# Side-chain swaps in a nanobody against a Fulvivirgaceae effector-binding protein

The surface covered by the binder comprised a strand near the target's N terminus, strands near its C terminus, and neighbouring loops and helices. The target was an integron-associated effector binding protein domain-containing protein from Fulvivirgaceae, possibly a single domain of it, and the binder was a nanobody (VHH). All structures and binding effects were predicted by a model, and experiments might show otherwise.

Target sequence: MEKITVQTPIQLVAKQVKTFPAGIGETFDHLANVLPHSMSRAYYGISWMEGEDIIYYAAAQQQHSEEIDQFALEPWTIESGDYLSITVLNWRSKTDSIKDVFHDLMQDKRIDDTKPCVEWYVSDYKMLCMIKLRDQ

Starting nanobody: QVQLQESGGGLVQAGGSLRLSCAASGSISNIIAVGWYRQAPGKQRELLASILSNGPTLYADSVKDRFTISRDNAKNTVYLQINSLKPEDTAVYYCNSPVQRGSLGAEEYWGQGTQVTVSS

In silico complex, binder last:
Amino acid sequence: MEKITVQTPIQLVAKQVKTFPAGIGETFDHLANVLPHSMSRAYYGISWMEGEDIIYYAAAQQQHSEEIDQFALEPWTIESGDYLSITVLNWRSKTDSIKDVFHDLMQDKRIDDTKPCVEWYVSDYKMLCMIKLRDQ
Amino acid sequence: QVQLQESGGGLVQAGGSLRLSCAASGSISNIIAVGWYRQAPGKQRELLASILSNGPTLYADSVKDRFTISRDNAKNTVYLQINSLKPEDTAVYYCNSPVQRGSLGAEEYWGQGTQVTVSS
């Protein structure tokens, strides 16, 4: 487990995966197909619990404010502040274990349990699972 | 293909500063982030800081008060200012860039590394 600081907020454009857990890959592909310069954007997963349901958004880094309306996407902001993180290597072969990674993060008493789970897909090989810490 | 070249390492006394540079060349249009990592002998490579395309930055907590990442887009160069150096900062410093190949796929490119040695 590593503590990291997001220095400035990260603005995203997002689309809900309404068929979660099905449809995740298709939704990320949709973002990449409709957004200009899609290969120069970082990609994220944003999720939380509503009752017993998991709400999941596929997201990409926003480049221009007009993209929300232009592409019928939703805004999302990864807040600045401290995060507790776990790095997952070779994540494509471990996707079933990602929920267990977030379970481990959620055991730490420093987490803000009102904040979403953040997945940062750094590369084909590496991703970060992150939850914001409470402000001190 | 993307090539990354680090520079600016060297020997410095404790309390000193260095500015590391990561110059990018080649097919750089799909670079989504540039990160700085370090590896001390016998340790795993650790993330220090990253700057995303369009500017957001993040830092490892252990260095957030002493290290600053920045970018000069005209030179395709990312800098790491490393201040208040301690002997435990002695390591090879690497820059890294994921380059997108698909919506969740990027290939990571690494520089050759630059040695930073901090004497007490």
């Amino acid at each position: 487990m590593e503590k990291i600081t997001v220095q400035t907020p990260i603005q995203l454009v997002a689309k809900q995966v309404k068929t979660f857990p099905a449809g995740i890959g298709e939704t990320f592909d949709h973002l990449a197909n409709v957004l200009p310069h899609s290969m120069s954007r970082a990609y994220y997963g944003i999720s939380w619990m509503e009752g017993e349901d998991i709400i999941y958004y596929a997201a990409a880094q926003q480049q221009h404010s007009e993209e929300i309306d232009q592409f019928a996407l939703e805004p999302w902001t990864i807040e600045s502040g401290d995060y507790l993180s776990i790095t997952v290597l070779n994540w494509r072969s471990k996707t079933d274990s990602i929920k267990d990674v977030f379970h481990d993060l959620m055991q730490d008493k420093r987490i803000d349990d009102t904040k979403p789970c953040v997945e940062w897909y750094v590369s084909d090989y590496k991703m970060l699972c992150m939850i914001k810490l409470r402000d001190q | 293909q993307v090539q990354l070249q680090e520079s600016g390492g060297g020997l410095v006394q404790a309390g000193g500063s260095l500015r590391l540079s990561c110059a990018a060349s080649g097919s750089i249009s799909n670079i989504i982030a540039v990160g700085w990592y370090r590896q001390a002998p016998g340790k795993q490579r650790e993330l220090l800081a990253s700057i995303l395309s369009n500017g957001p930055t993040l830092y490892a907590d252990s260095v957030k008060d002493r290290f600053t990442i920045s970018r000069d887009n005209a030179k395709n160069t990312v800098y790491l200012q490393i201040n208040s150096l301690k002997p435990e900062d002695t390591a090879v410093y690497y820059c890294n860039s994921p380059v997108q190949r698909g919506s969740l796929g990027a290939e990571e490119y690494w520089g050759q590394g630059t040695q930073v040695t901090v004497s007490s």

Numbering ran sequentially along each chain, without an antibody numbering scheme. Every swap was in the binder. Each candidate was built on and compared with the reference, the best design up to that point.

## I32F

The first candidate carried I32F in CDR1, where isoleucine had packed against target loop residues S40 and R41. The swap was predicted to be strongly advantageous and entered the reference. Phenylalanine kept both contacts and reached target A42, while binder L104 gained packing on target Y43. The broad ring probably covered this loop more fully than the shorter, branched isoleucine.

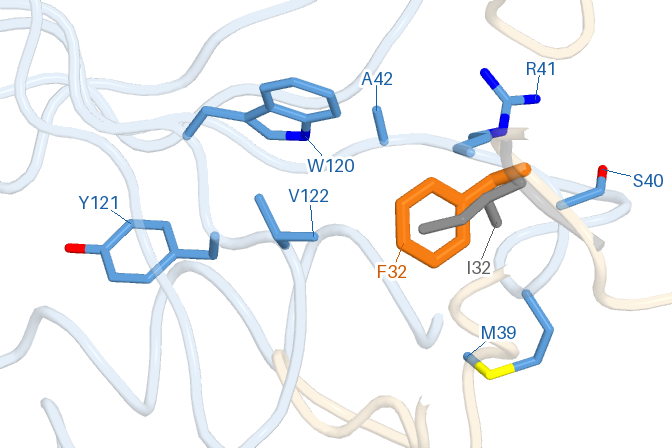
I32F near target S40, R41 and A42, with the old side chain gray, the new one orange and target residues blue. Only one of the repeated predictions is pictured each time, with dashes for its possible hydrogen bonds; the discussion ignores those that don't recur across predictions.

## L104G

L104G removed a CDR3 side chain that lay against target F28, Y43, W91 and Y121, at a position whose backbone hydrogen-bonded to target R92. The prediction was severely damaging, and leucine stayed. Glycine retained only the backbone bond, and binder S103 lost its hydrogen bond to target D29. The leucine apparently served as a hydrophobic anchor among the aromatic rings.

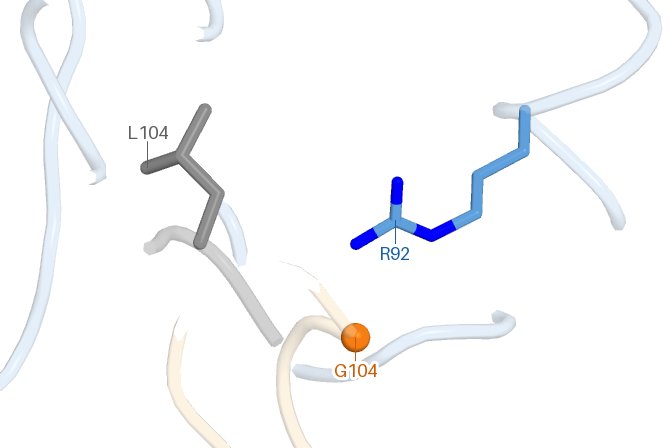
L104G beside target R92.

## P56S and E108N

This candidate combined P56S in CDR2 with E108N in CDR3. The proline had packed on target I10, while the glutamate had packed on and hydrogen-bonded to target S123 and formed a salt bridge with target K126. Together the swaps were predicted to be highly damaging, and both were dropped. No reliable binding arrangement emerged. Losing proline's rigidity or glutamate's charge could have mattered, but the effects could not be separated.

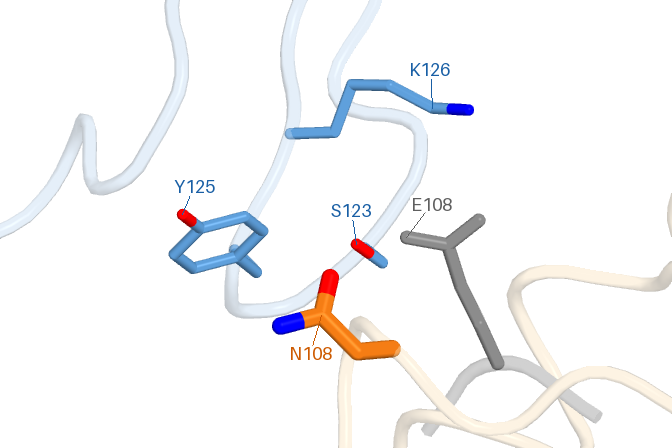
E108N with target S123, Y125 and K126.

## L52Q and L58V

Two CDR2 leucines were swapped together, L52Q and L58V. The first had touched target I10, Q61 and W120, and the second target V6 and W120. A strongly damaging effect was predicted, leaving the reference unchanged. The model could not place this candidate with confidence. A polar amide might have suited the largely hydrophobic patch poorly, although this pair alone could not identify the responsible swap.

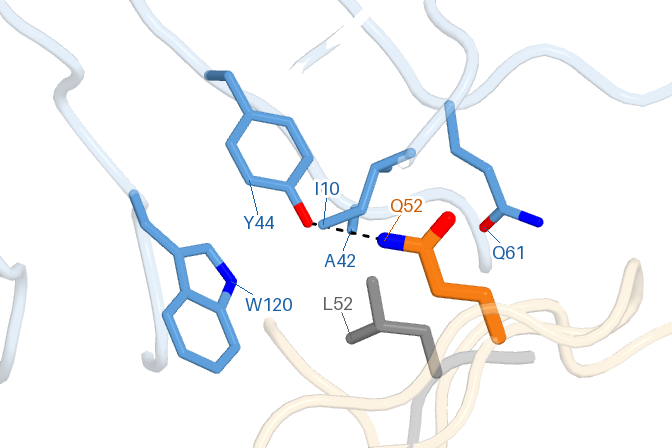
L52Q among target I10, A42, Y44, Q61 and W120.

## A106S

A106S added a hydroxyl to a CDR3 alanine that packed on target S123 and paired its backbone with that of target D124. The swap was predicted to be severely damaging and was discarded. With no dependable model of the complex, the cause remained uncertain, but this close backbone approach may have favored a small, nonpolar side chain.

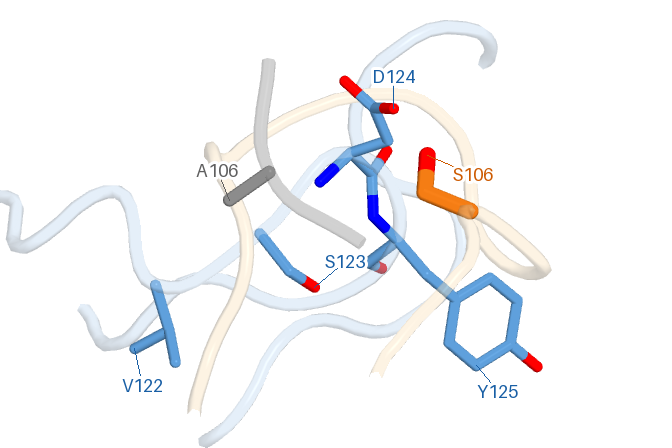
A106S alongside target V122, S123, D124 and Y125.

## Y59V

In CDR2, Y59V replaced a tyrosine that packed on target Q7 and shared a backbone hydrogen bond with target T5. This candidate was predicted to be advantageous and became the reference. Valine preserved both contacts. Binder T57 gained a hydrogen bond to target Q7, while binder K64 lost one to target T5. Valine's preference for extended backbones may have suited this pairing with the target's N-terminal strand.

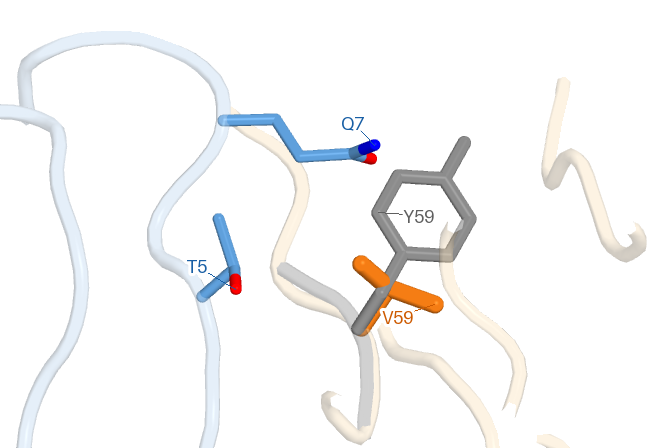
Y59V next to target T5 and Q7.

## Q100D

Q100D changed a CDR3 glutamine that rested on target M39 and Y43 and hydrogen-bonded to the backbone of target R41. The predicted effect was very damaging, so glutamine was retained. The candidate's placement was uncertain. Aspartate is shorter and negatively charged, and its side chain cannot normally donate a hydrogen bond, any of which might have weakened the fit.

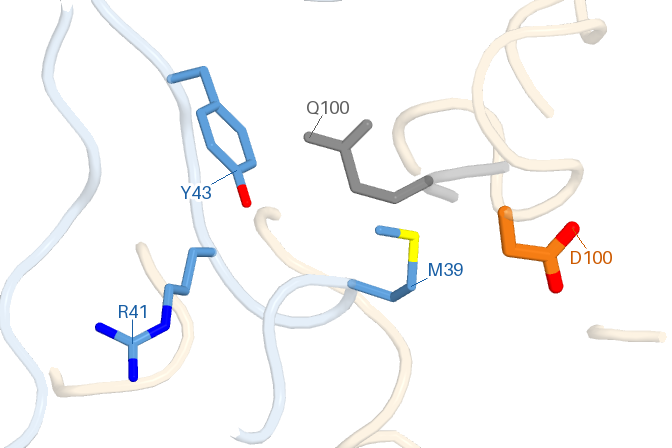
Q100D with target M39, R41 and Y43.

## L52I

L52I exchanged the leucine touching target I10, Q61 and W120 for its isomer. It was predicted to be highly damaging and was not kept. No convincing complex was obtained. Because size and hydrophobicity hardly changed, shape was the likely issue: isoleucine branches closer to the backbone and may not have fitted the same space.

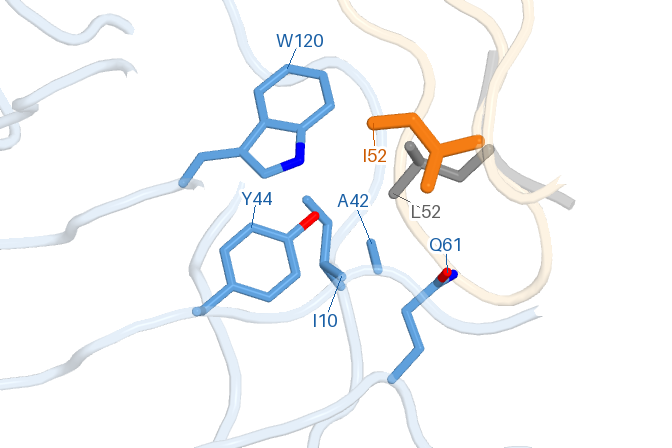
L52I among target I10, A42, Y44, Q61 and W120.

## G105S

G105S gave a side chain to a CDR3 glycine that only grazed target R92 and D124. The model predicted an advantageous effect, and serine joined the reference. It hydrogen-bonded to target D124, while binder R101 gained a salt bridge to the same residue and binder S103 a hydrogen bond to the backbone of target D29. Replacing flexible glycine with a small polar residue may have steadied the whole loop.

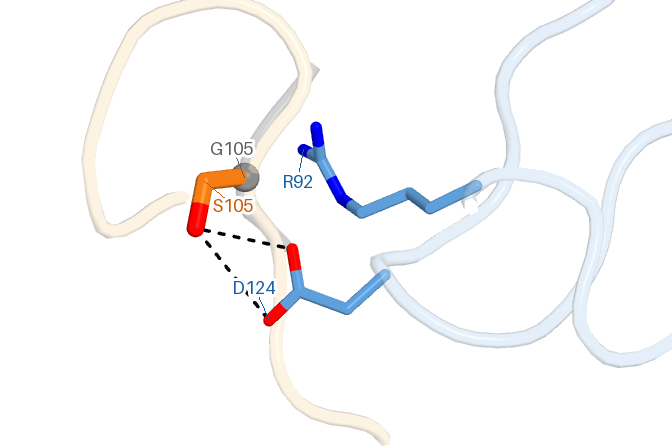
G105S near target R92 and D124.

## V59Y and S105V

This candidate paired V59Y with S105V. Binder V59 had contacted target T5 and Q7, and binder S105 had hydrogen-bonded to target D124. The combination was predicted to be strongly damaging, and neither swap was adopted. It yielded no trustworthy binding geometry. Tyrosine at binder position 59 had been compatible with the interface before, which cast suspicion on a branched, nonpolar valine beside target D124, although that swap was not tested alone.

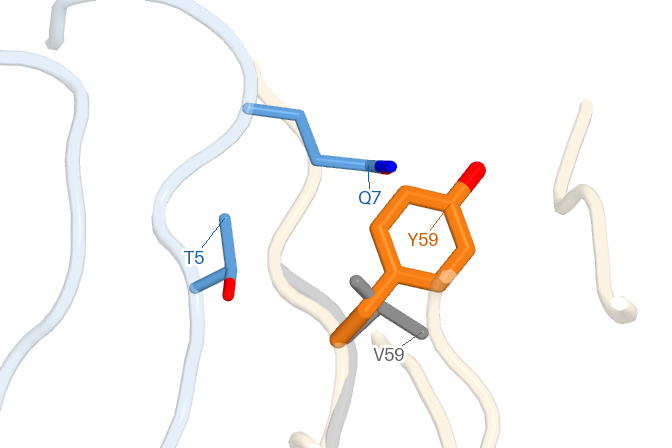
V59Y next to target T5 and Q7.

## S105N

S105N put an amide in place of the hydroxyl bonded to target D124. The swap was predicted to be tolerated, with essentially no change, and the reference kept serine. Asparagine made only marginal contact with target R92 and D124, and binder A106 lost a backbone hydrogen bond to target D124. Serine's own bond was thus apparently dispensable, and a small polar side chain may have been enough.

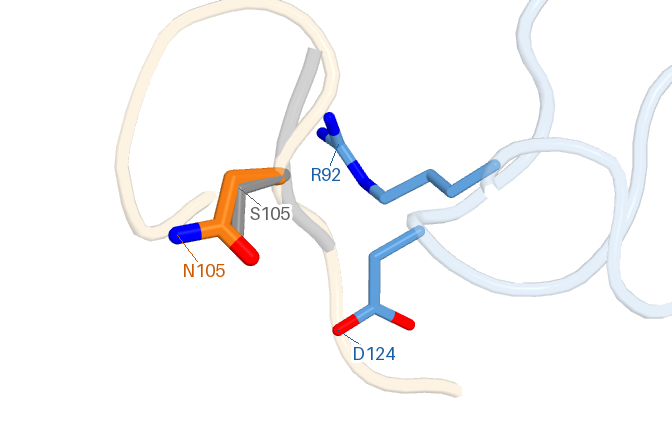
S105N near target R92 and D124.

## L58V

L58V alone shortened the CDR2 leucine that packed on target V6 and W120. It was predicted to be tolerated, offering no clear gain, so leucine remained. Valine packed on target I4 and V6, and neither it nor binder L52 now packed on target W120. The contact with the N-terminal strand may have compensated. This result pointed to L52Q as the likelier cause in the earlier pair, although the reference had since changed.

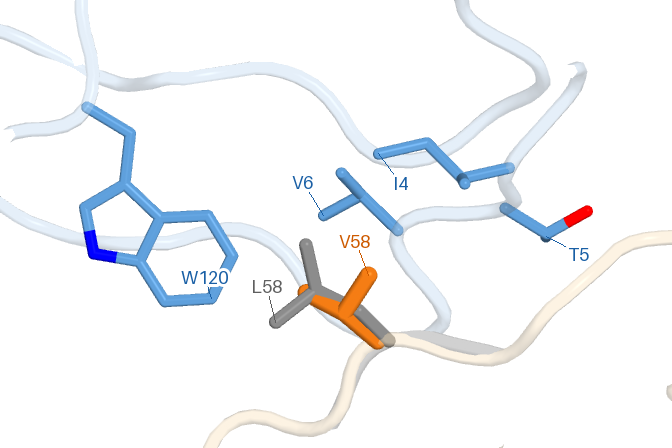
L58V with target I4, T5, V6 and W120.

## A106Y

A106Y introduced a large ring where alanine packed on target S123 and made backbone hydrogen bonds to target D124. The swap was predicted to be severely damaging, and alanine stayed. Tyrosine packed on target Y121, S123 and D124 and hydrogen-bonded to the Y121 backbone, but the backbone pairing with D124 disappeared. Binder S105 lost its bond to target D124, binder E108 its salt bridge to target K126, and binder L52 its packing on target W120. The ring probably made its new contacts by displacing CDR3.

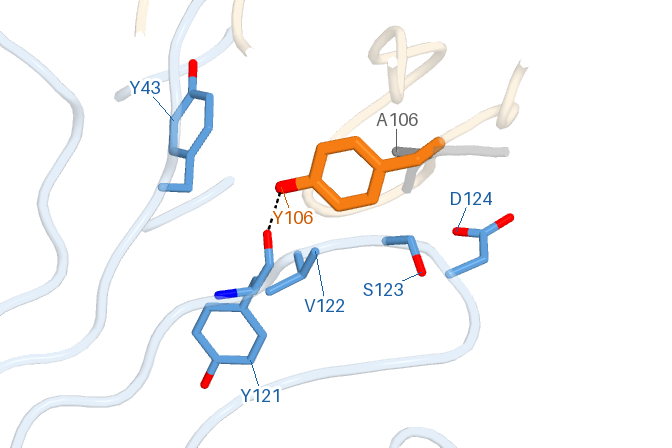
A106Y alongside target Y43, Y121, V122, S123 and D124.

## N30R and Q100R

Two arginines were introduced, N30R in CDR1 and Q100R in CDR3. Both original residues had packed on target M39, and the glutamine had also contacted target Y43 and the R41 backbone. The pair was predicted to be advantageous, and both swaps were carried forward. The arginines reproduced those contacts, while binder S103 lost its packing on target D29 and its bonds to the backbones of target F28 and D29. These changes did not explain the gain, and neither swap could be credited individually.

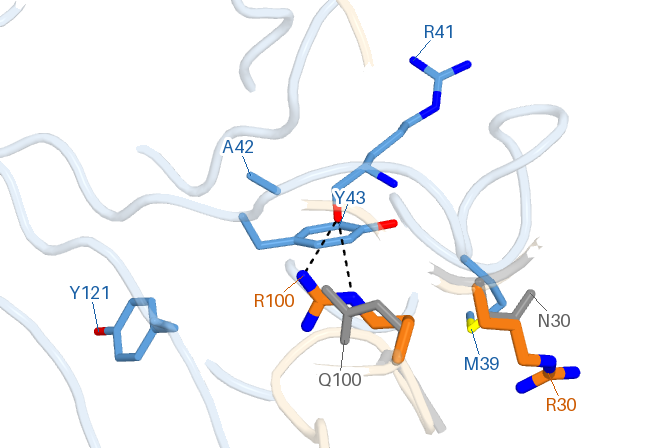
N30R and Q100R with target M39, R41, A42, Y43 and Y121.

## L104G with arginines at positions 30 and 100

L104G was applied to the new reference, in which the leucine packed on target F28, W91 and Y121. The prediction was again strongly damaging, and the swap was rejected. Only the backbone bond to target R92 survived, and binder S103 lost its packing on target F28. The intervening swaps had apparently not reduced the need for this anchor.

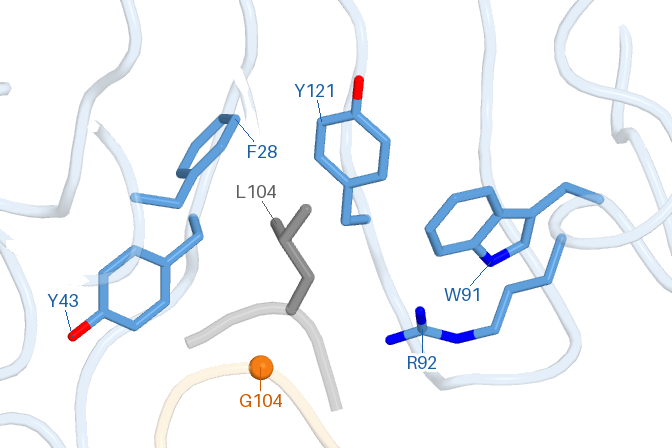
L104G among target F28, Y43, W91, R92 and Y121.

## E108D

E108D shortened the CDR3 glutamate that contacted target S123 and formed a salt bridge with target K126. The change was predicted to be tolerated, leaving the design about level, and glutamate was kept. Aspartate retained the hydrogen bond to target S123 but lost the packing and the salt bridge, and binder L104 lost contact with target W91. The salt bridge therefore seemed unnecessary, at least while an acidic group still bonded to target S123.

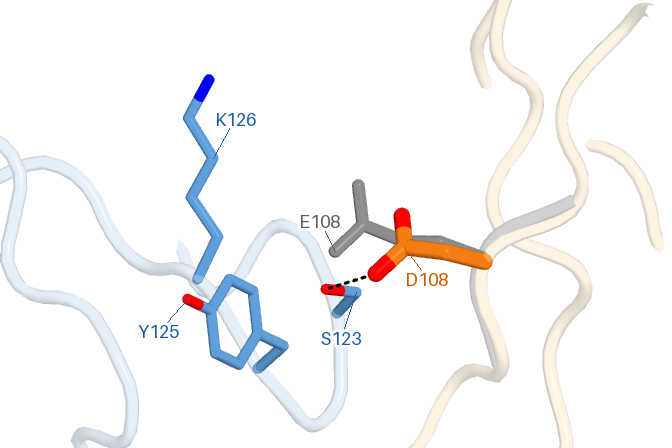
E108D with target S123, Y125 and K126.

## N54Q and A106N

N54Q lengthened a CDR2 asparagine hydrogen-bonded to the backbone of target Q62, and A106N replaced the alanine lying along target S123 and D124. This candidate was predicted to be highly damaging and was set aside. The glutamine exchanged that bond for packing on target Q61 and Q63, while the new asparagine kept alanine's contacts. The earlier swaps at binder position 106 made A106N suspect, but the lost bond could also have contributed.

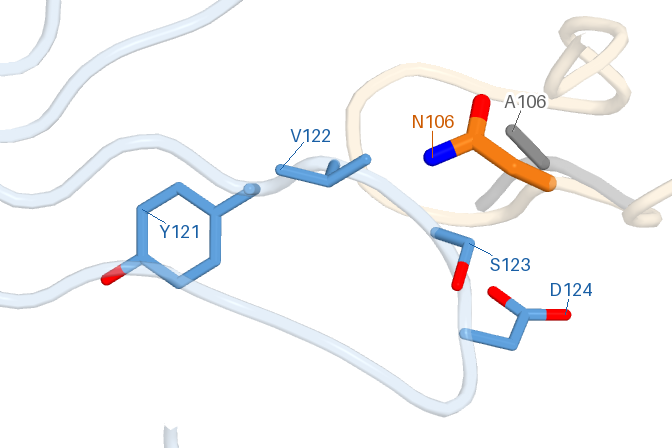
A106N alongside target Y121, V122, S123 and D124.

## Final design and the target's preferences

The best design carried N30R, I32F, Y59V, Q100R and G105S. It was predicted to be far better than the starting nanobody, and its interface was modelled with confidence.

Final nanobody: QVQLQESGGGLVQAGGSLRLSCAASGSISRIFAVGWYRQAPGKQRELLASILSNGPTLVADSVKDRFTISRDNAKNTVYLQINSLKPEDTAVYYCNSPVRRGSLSAEEYWGQGTQVTVSS

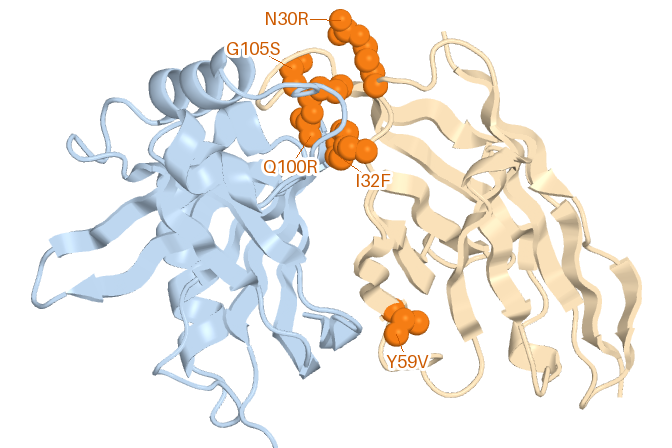
The final complex, with the target pale blue, the binder pale orange and side chains differing from the start as orange spheres.

The predictions favored leucine at binder position 104, against target F28, W91 and Y121, and at position 52, against target I10, Q61 and W120. They also favored phenylalanine at binder position 32 over the target's S40–A42 loop, valine at 59 along its N-terminal strand, and alanine at 106, where the backbone paired with target D124.

Small polar side chains suited binder position 105, and long hydrogen-bond donors suited position 100, although arginine there was tested only together with arginine at 30. Binder position 58 accepted leucine or valine, and 108 either acidic residue. The predictions argued against removing the side chain at 104, changing the leucine's shape at 52, placing aspartate at 100, or enlarging the alanine at 106, even where that added contacts.